# Changing a minibinder against AP complex subunit sigma

The target is the eukaryotic AP complex subunit sigma.

Target sequence: MMRFMLLFSRQGKVRLQKWFNAIGDKERKKITRELVSLVLSRRPKMCNFLDWKDYKVVYKRYASLFFCCAIEESDNELLALEVIHRFVEILDKYFGSVCELDIIFNFEKAYFILDEFLLAGEIQESSKNKVLRAVENSDALQEENQEAEATRSILEEFGLS

Starting binder sequence: MEGFTAEEILEMIRKKEEEILQIIFELENGAESGFSREELIEKFEPEKKEWFYLKREYRKARQ

Computed backbone of the complex, before any changes:
Amino acid sequence: MMRFMLLFSRQGKVRLQKWFNAIGDKERKKITRELVSLVLSRRPKMCNFLDWKDYKVVYKRYASLFFCCAIEESDNELLALEVIHRFVEILDKYFGSVCELDIIFNFEKAYFILDEFLLAGEIQESSKNKVLRAVENSDALQEENQEAEATRSILEEFGLS
Amino acid sequence: MEGFTAEEILEMIRKKEEEILQIIFELENGAESGFSREELIEKFEPEKKEWFYLKREYRKARQ
């Protein structure tokens, strides 16, 4: 069972996170800091799998983002890597050649896509098309303010609004 | 973007992305380019608008 998923930049800035276990924010921050540092310290040719504490960790770089998934020791790490690949495919289809900026400017949409993707994986339906349709329906309601919201989100992150 | 292929628009997007990510990096970590924080914010806004415009044009062109 997946325990959590992190998306972070080459510089270690977390862009998305999803937690499936009931742990507090302090422990989440500690895990995040340690794991991001560990993954970023690894050379590009190193194995995409590693053992860390009680988890198997699977990670893969796509463009400027690292996708990092923690699973139980009994879980299949190749299936977790496939989950990462499928998520990247959905992001790429939705955003058009996905990059870090798509996540930064549209973080609420990126979280919505992640949630729909993981729910669809549990139901074992044709998950990519279902996720894309759900997101497209949401888009019909939000299109006009996207640029303003992206600017506000960035300025709020830096305390400038 | 009349006259540009989806591939040409994507290349413009990639260049703009690099510029914007550098601005965000400097806002997060302090200026490397010599621009002040206010100058970086002023640069950011029009670059962001252009990036959104190019992304919309790319989606149209690949349909």

All structures and changes in binding described here are computed predictions, not laboratory measurements.

## Glu17 to Asn and Ile41 to Leu

Changing the binder's Glu17 to Asn and Ile41 to Leu makes predicted binding stronger. In helix 1, Glu17 lies against target Cys99 and Leu101, close to the negative charge of target Asp102. Neutral Asn17 keeps the Leu101 contact and plausibly relieves that repulsion. In helix 2, Leu41 gives up a contact with target Leu160, while elsewhere binder Glu28 gains one with target Lys13. Both changes are carried into the template, the best design so far, from which each new variant is made.

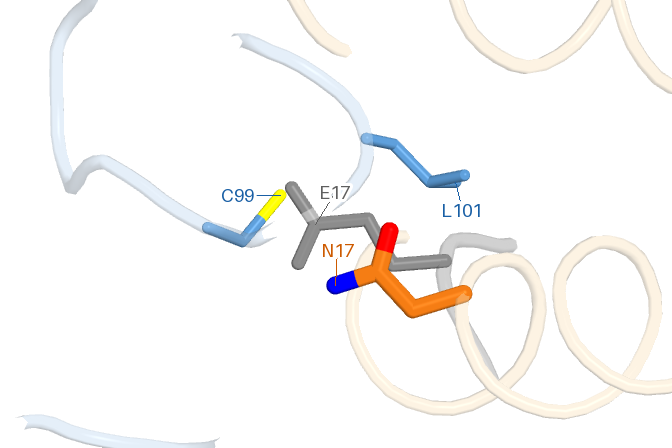
Glu17 to Asn beside target Cys99 and Leu101, with the old side chain gray, the new one orange and target residues blue. The close-ups each come from a single predicted structure, whose polar contacts are dashed; the text goes by what most predictions agree on, which may be fewer bonds.

## Lys55 to Gln and Tyr58 to Phe

With Lys55 to Gln and Tyr58 to Phe, both in helix 2, predicted binding is far weaker. In the template, Lys55 forms a salt bridge with target Asp102 and hydrogen bonds to the target backbone at Phe95 and Gly96, while Tyr58 rests against target Gly96 and Ser97. The variant cannot be placed reliably. Losing the lysine's charge is a likely cause, although the missing tyrosine hydroxyl may also matter.

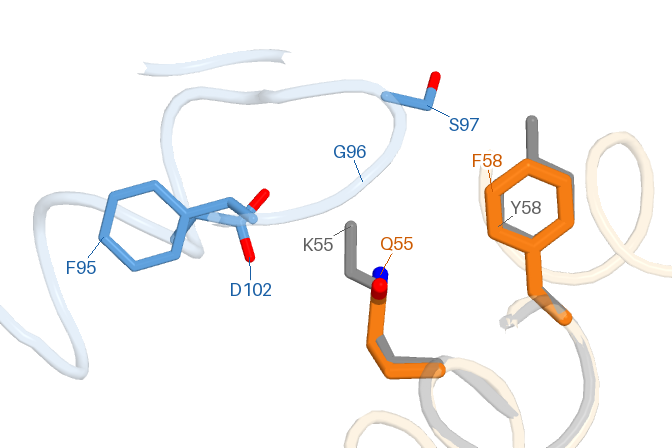
Lys55 to Gln and Tyr58 to Phe, laid onto the template's pose near target Phe95, Gly96, Ser97 and Asp102.

## Ile20 to Leu and Leu21 to Phe

The variant carrying Ile20 to Leu and Leu21 to Phe is inferior by the score. Both helix 1 positions keep their target partners, Leu101 for position 20 and Glu100 and Leu101 for position 21, and Leu20 also reaches target Phe105. The contacts do not explain the loss.

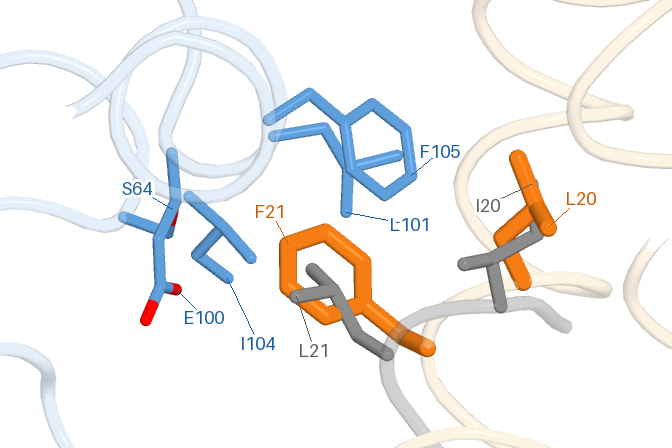
Leu21 to Phe and Ile20 to Leu, with target Glu100, Leu101, Ile104 and Phe105.

## Glu28 to Arg and Lys48 to Arg

Changing Glu28 to Arg and Lys48 to Arg leaves predicted binding about the same. In helix 1, Arg28 trades a salt bridge with target Arg15 and contact with target Lys13 for target Phe158. In helix 2, Arg48 leaves target Phe105 and hydrogen bonds to target Thr151. The binder shifts, gaining contacts at target Gly96 and Ser97 but losing some at Glu100, Leu101 and Ile104. These effects may cancel, and the template stays.

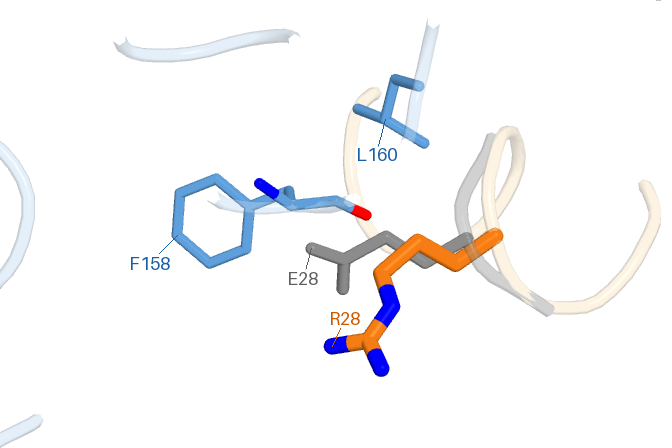
Glu28 to Arg near target Phe158 and Leu160, with the old binder laid onto the new pose.

## Ile20 to Thr and Glu28 to Asp

With Ile20 to Thr and Glu28 to Asp, the binder is predicted to bind more tightly. The smaller Thr20 still meets target Leu101, whereas Asp28 loses the salt bridge to target Arg15 and only grazes target Lys13. The binder repositions: its Asn17 now hydrogen bonds to the backbone of target Leu101, and its Trp51 gains contact with target Cys99 and a hydrogen bond to target Asp102. Shorter side chains may allow this seating, though neither change is tested alone. This variant becomes the template.

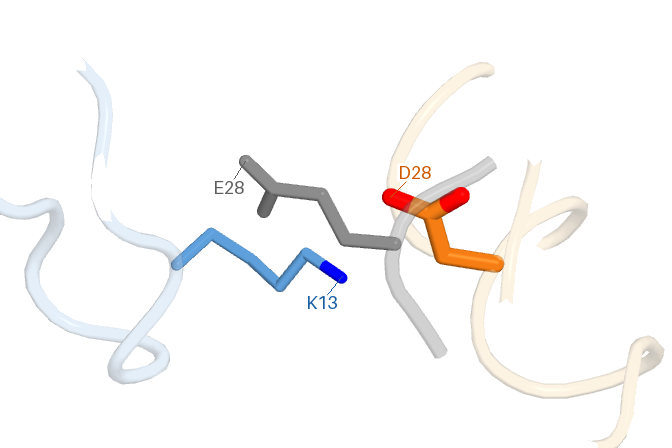
Glu28 to Asp beside target Lys13, with the old binder laid onto the new pose.

## Asp28 to Ala and Arg62 to Leu

Predicted binding is much weaker after Asp28 to Ala and Arg62 to Leu, and no dependable complex emerges. In the template, Asp28 only brushes target Lys13, and Arg62, at the end of helix 2, has no consistent target partner. Such sparse contacts do not account for so large a loss, although removing two charges could alter longer-range attraction.

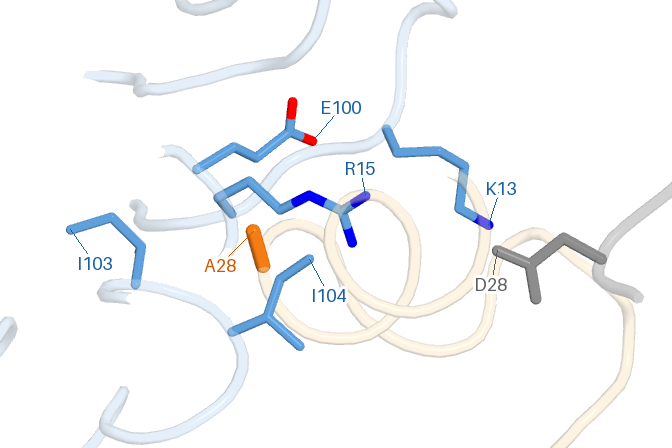
Asp28 to Ala, overlaid on the template's pose near target Lys13, Arg15 and Glu100.

## Arg14 to Tyr and Lys48 to Ala

Combining Arg14 to Tyr with Lys48 to Ala gives a variant that is far inferior by the score. Its placement is uncertain. In the template, Arg14 of helix 1 skims target Ser97, and Lys48 lies against target Phe105. A lysine's long carbon chain can cover an aromatic ring as alanine cannot, which may explain part of the loss, but the bulky Tyr14 could also contribute.

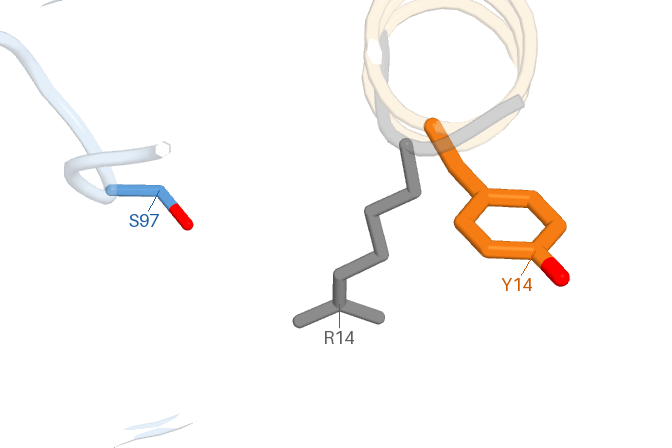
Arg14 to Tyr, overlaid on the template's pose beside target Ser97.

## Asp28 to Glu and Tyr58 to Gln

The variant with Asp28 to Glu and Tyr58 to Gln is predicted to bind far more weakly, with no trustworthy bound structure. Glu28 lengthens the side chain near target Lys13, and Gln58 removes the ring covering target Gly96. Earlier templates accommodate Glu28, so suspicion falls more on position 58, where a flat ring suits the exposed backbone of a glycine.

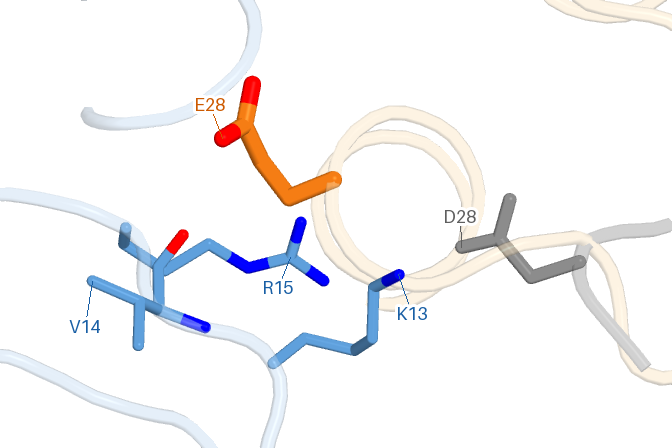
Asp28 to Glu, laid onto the template's pose near target Lys13, Val14 and Arg15.

## Asp28 to Ala and Lys55 to Phe

Pairing Asp28 to Ala with Lys55 to Phe makes predicted binding far weaker and leaves the binder's position unresolved. Phenylalanine cannot reproduce the lysine's salt bridge to target Asp102 or its hydrogen bonds to the target backbone at Phe95, Gly96 and Ser97. This fits the result with Gln55. However, Ala28, which removes the charge near target Lys13, also appears in another large loss, so either change may be responsible.

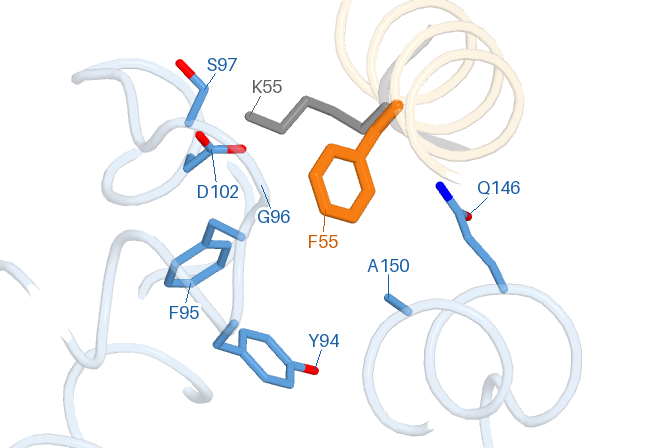
Lys55 to Phe, laid onto the template's pose near target Phe95, Gly96, Ser97 and Asp102.

## Asn17 to Glu and Arg37 to Leu

After Asn17 to Glu and Arg37 to Leu, predicted binding is weaker. Glu17 keeps the contacts with target Cys99 and Leu101 and adds a hydrogen bond to the backbone of target Glu100, while binder Phe52 picks up target Asn106. Leu37 loses the arginine's contact with target Phe107. That loss, or the return of negative charge to an acidic patch, may outweigh the additions.

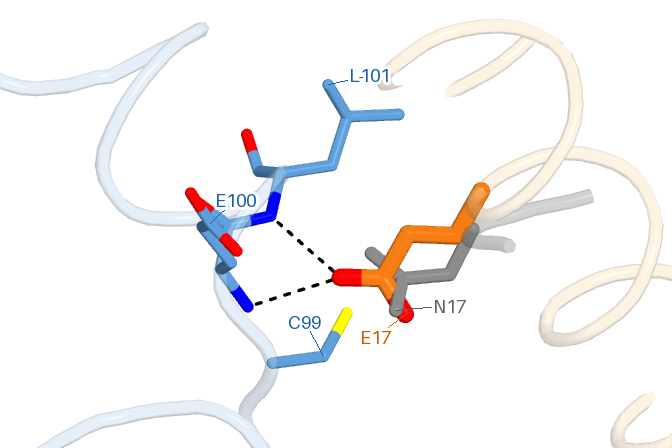
Asn17 to Glu beside target Cys99, Glu100 and Leu101.

## Asn17 to Phe and Thr20 to Met

Introducing Asn17 to Phe and Thr20 to Met yields a design far inferior by the score, with no reliable contacts to read. Both template residues touch target Leu101, and Asn17 hydrogen bonds to its backbone. A phenylalanine side chain cannot make that bond, and two larger residues may crowd this spot.

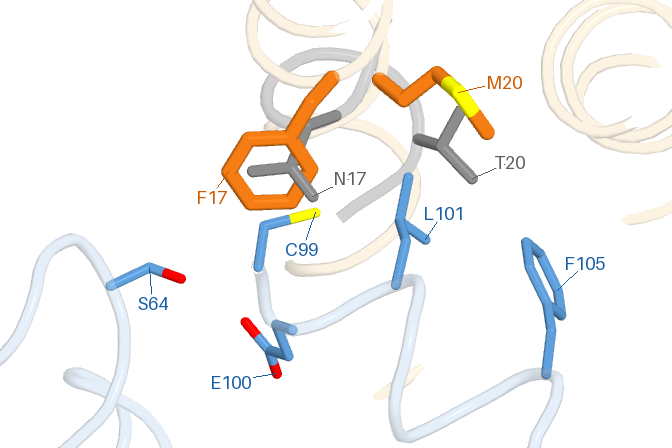
Asn17 to Phe and Thr20 to Met, with target Cys99, Glu100, Leu101 and Phe105.

## Asn17 to Asp and Trp51 to Tyr

With Asn17 to Asp and Trp51 to Tyr, the binder is predicted to bind much more weakly, and its orientation is uncertain. In the template, Trp51 of helix 2 spans target Cys99, Leu101, Asp102 and Phe105 and hydrogen bonds to Asp102. The smaller tyrosine probably cannot match that coverage, while Asp17 replaces a hydrogen bond partner of the target backbone with a negative charge near acidic residues.

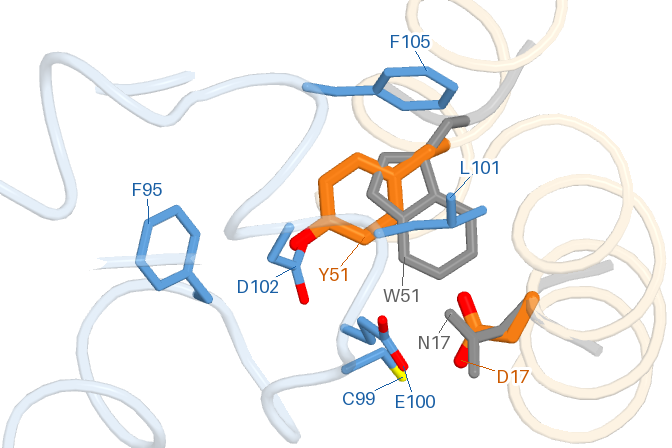
Trp51 to Tyr and Asn17 to Asp, overlaid on the template's pose near target Cys99, Leu101, Asp102 and Phe105.

## Asn17 to Val and Leu41 to Tyr

Changing Asn17 to Val and Leu41 to Tyr greatly weakens predicted binding, and the complex is poorly defined. Valine has no side-chain group to hydrogen bond with the backbone of target Leu101. Leu41 touches target Phe105 in this template, and a larger, more polar tyrosine may fit there less well. The two effects cannot be separated.

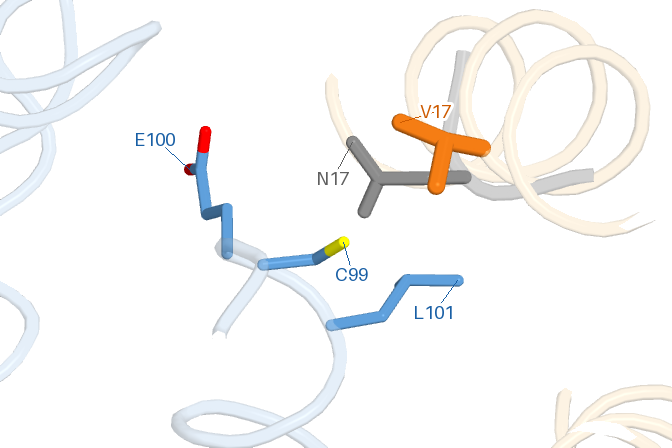
Asn17 to Val, overlaid on the template's pose beside target Cys99, Glu100 and Leu101.

## Ile24 to Met and Phe52 to Val

The variant with Ile24 to Met and Phe52 to Val is superior by the score. In helix 1, Ile24 scarcely reaches target Leu101 and Ile104, whereas the longer, flexible Met24 settles against both and against target Phe105. Val52 gives up the phenylalanine's contact with Phe105, and binder Asp28 gains a salt bridge to target Lys13. Better filling of the hydrophobic patch is a plausible explanation, although Val52 may contribute. Both changes enter the template.

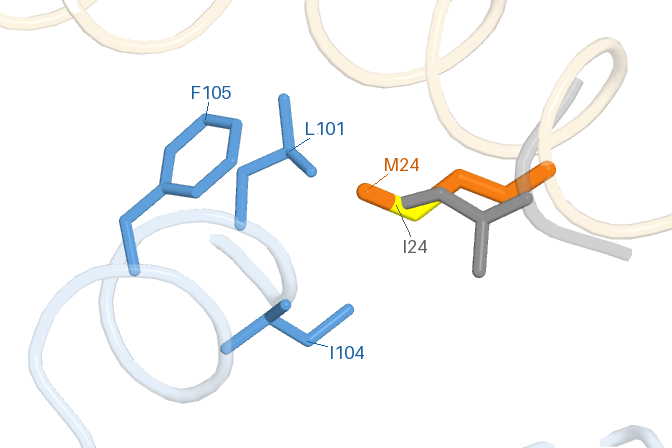
Ile24 to Met with target Leu101, Ile104 and Phe105.

## Asn17 to Asp and Trp51 to Tyr on the Met24 template

Applied to the updated template, Asn17 to Asp and Trp51 to Tyr again make predicted binding far weaker, with no credible placement. The template still has hydrogen bonds from Asn17 to the backbone of target Leu101 and from Trp51 to target Asp102. The added packing at Met24 apparently cannot compensate for changing this pair.

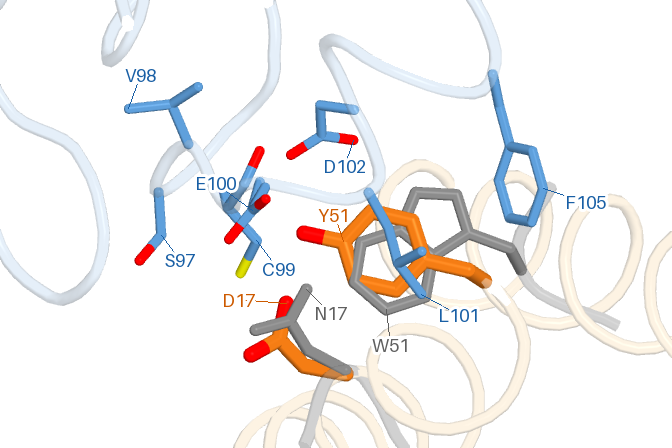
Trp51 to Tyr and Asn17 to Asp, laid onto the updated template's pose near target Cys99, Leu101, Asp102 and Phe105.

## Met24 to Leu and Arg37 to Ile

Predicted binding is weaker with Met24 to Leu and Arg37 to Ile. Leu24 loses target Phe105 and only grazes target Leu101 and Ile104, much as isoleucine does. Ile37 retains contact with target Phe107, and binder Lys48 gains a hydrogen bond to the backbone of target Phe105. Methionine's reach therefore seems valuable, although both variants that replace Arg37 are inferior, so the arginine may matter too.

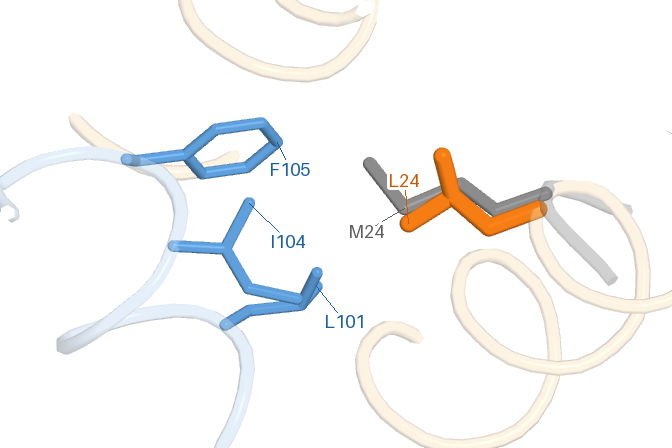
Met24 to Leu with target Leu101, Ile104 and Phe105.

## Leu21 to Tyr and Phe44 to Ile

The combination of Leu21 to Tyr and Phe44 to Ile is far inferior by the score and gives no reliable structure. In the template, Leu21 sits against target Glu100 and Leu101, while Phe44 of helix 2 lightly touches target Phe105. Together with the Phe21 variant, this suggests that aromatic rings fit poorly at position 21, though replacing Phe44 could also disturb the binder's own packing.

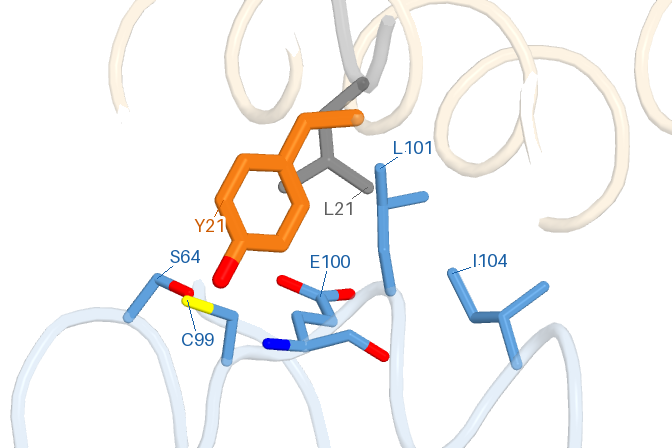
Leu21 to Tyr, laid onto the template's pose near target Ser64, Glu100, Leu101 and Ile104.

## What the predictions favor

The best design overall carries Glu17 to Asn, Ile20 to Thr, Ile24 to Met, Glu28 to Asp, Ile41 to Leu and Phe52 to Val. It is predicted to bind far more tightly than the starting binder, and its interface is modelled with confidence.

Final binder sequence: MEGFTAEEILEMIRKKNEETLQIMFELDNGAESGFSREELLEKFEPEKKEWVYLKREYRKARQ

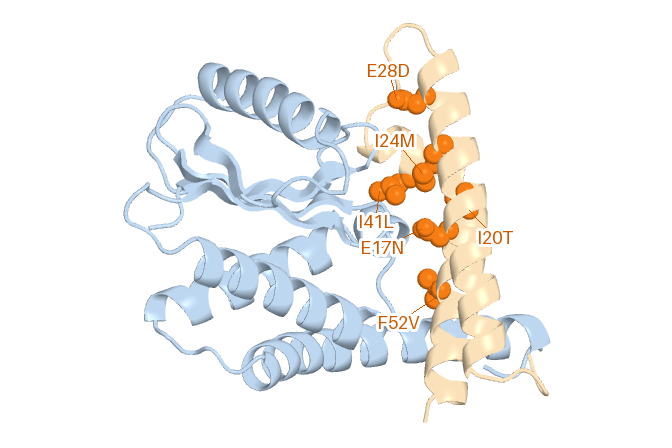
The final complex, with the target pale blue, the binder pale orange and side chains that differ from the start as orange spheres.

The predictions favor a binder that covers target Leu101, Ile104 and Phe105 with well-fitted side chains: a small Thr20, aliphatic Leu21 and Leu41, a long Met24, the carbon chain of Lys48 and the broad ring of Trp51, which also hydrogen bonds to target Asp102.

Around that patch, they favor a neutral Asn17 bonding to the backbone of target Leu101, a positive Lys55 linking target Asp102 to the backbone from Phe95 to Ser97, and Tyr58 over target Gly96 and Ser97. At the edges, a short, acidic Asp28 pairs with target Lys13, and Arg37 meets target Phe107.

Because the changes come in pairs, each preference is an inference. With that caution, the predictions argue against acidic or hydrophobic residues at binder position 17, aromatic rings at 21, shorter branched residues at 24, alanine at 28 or 48, and the replacement of Trp51, Lys55 or Tyr58.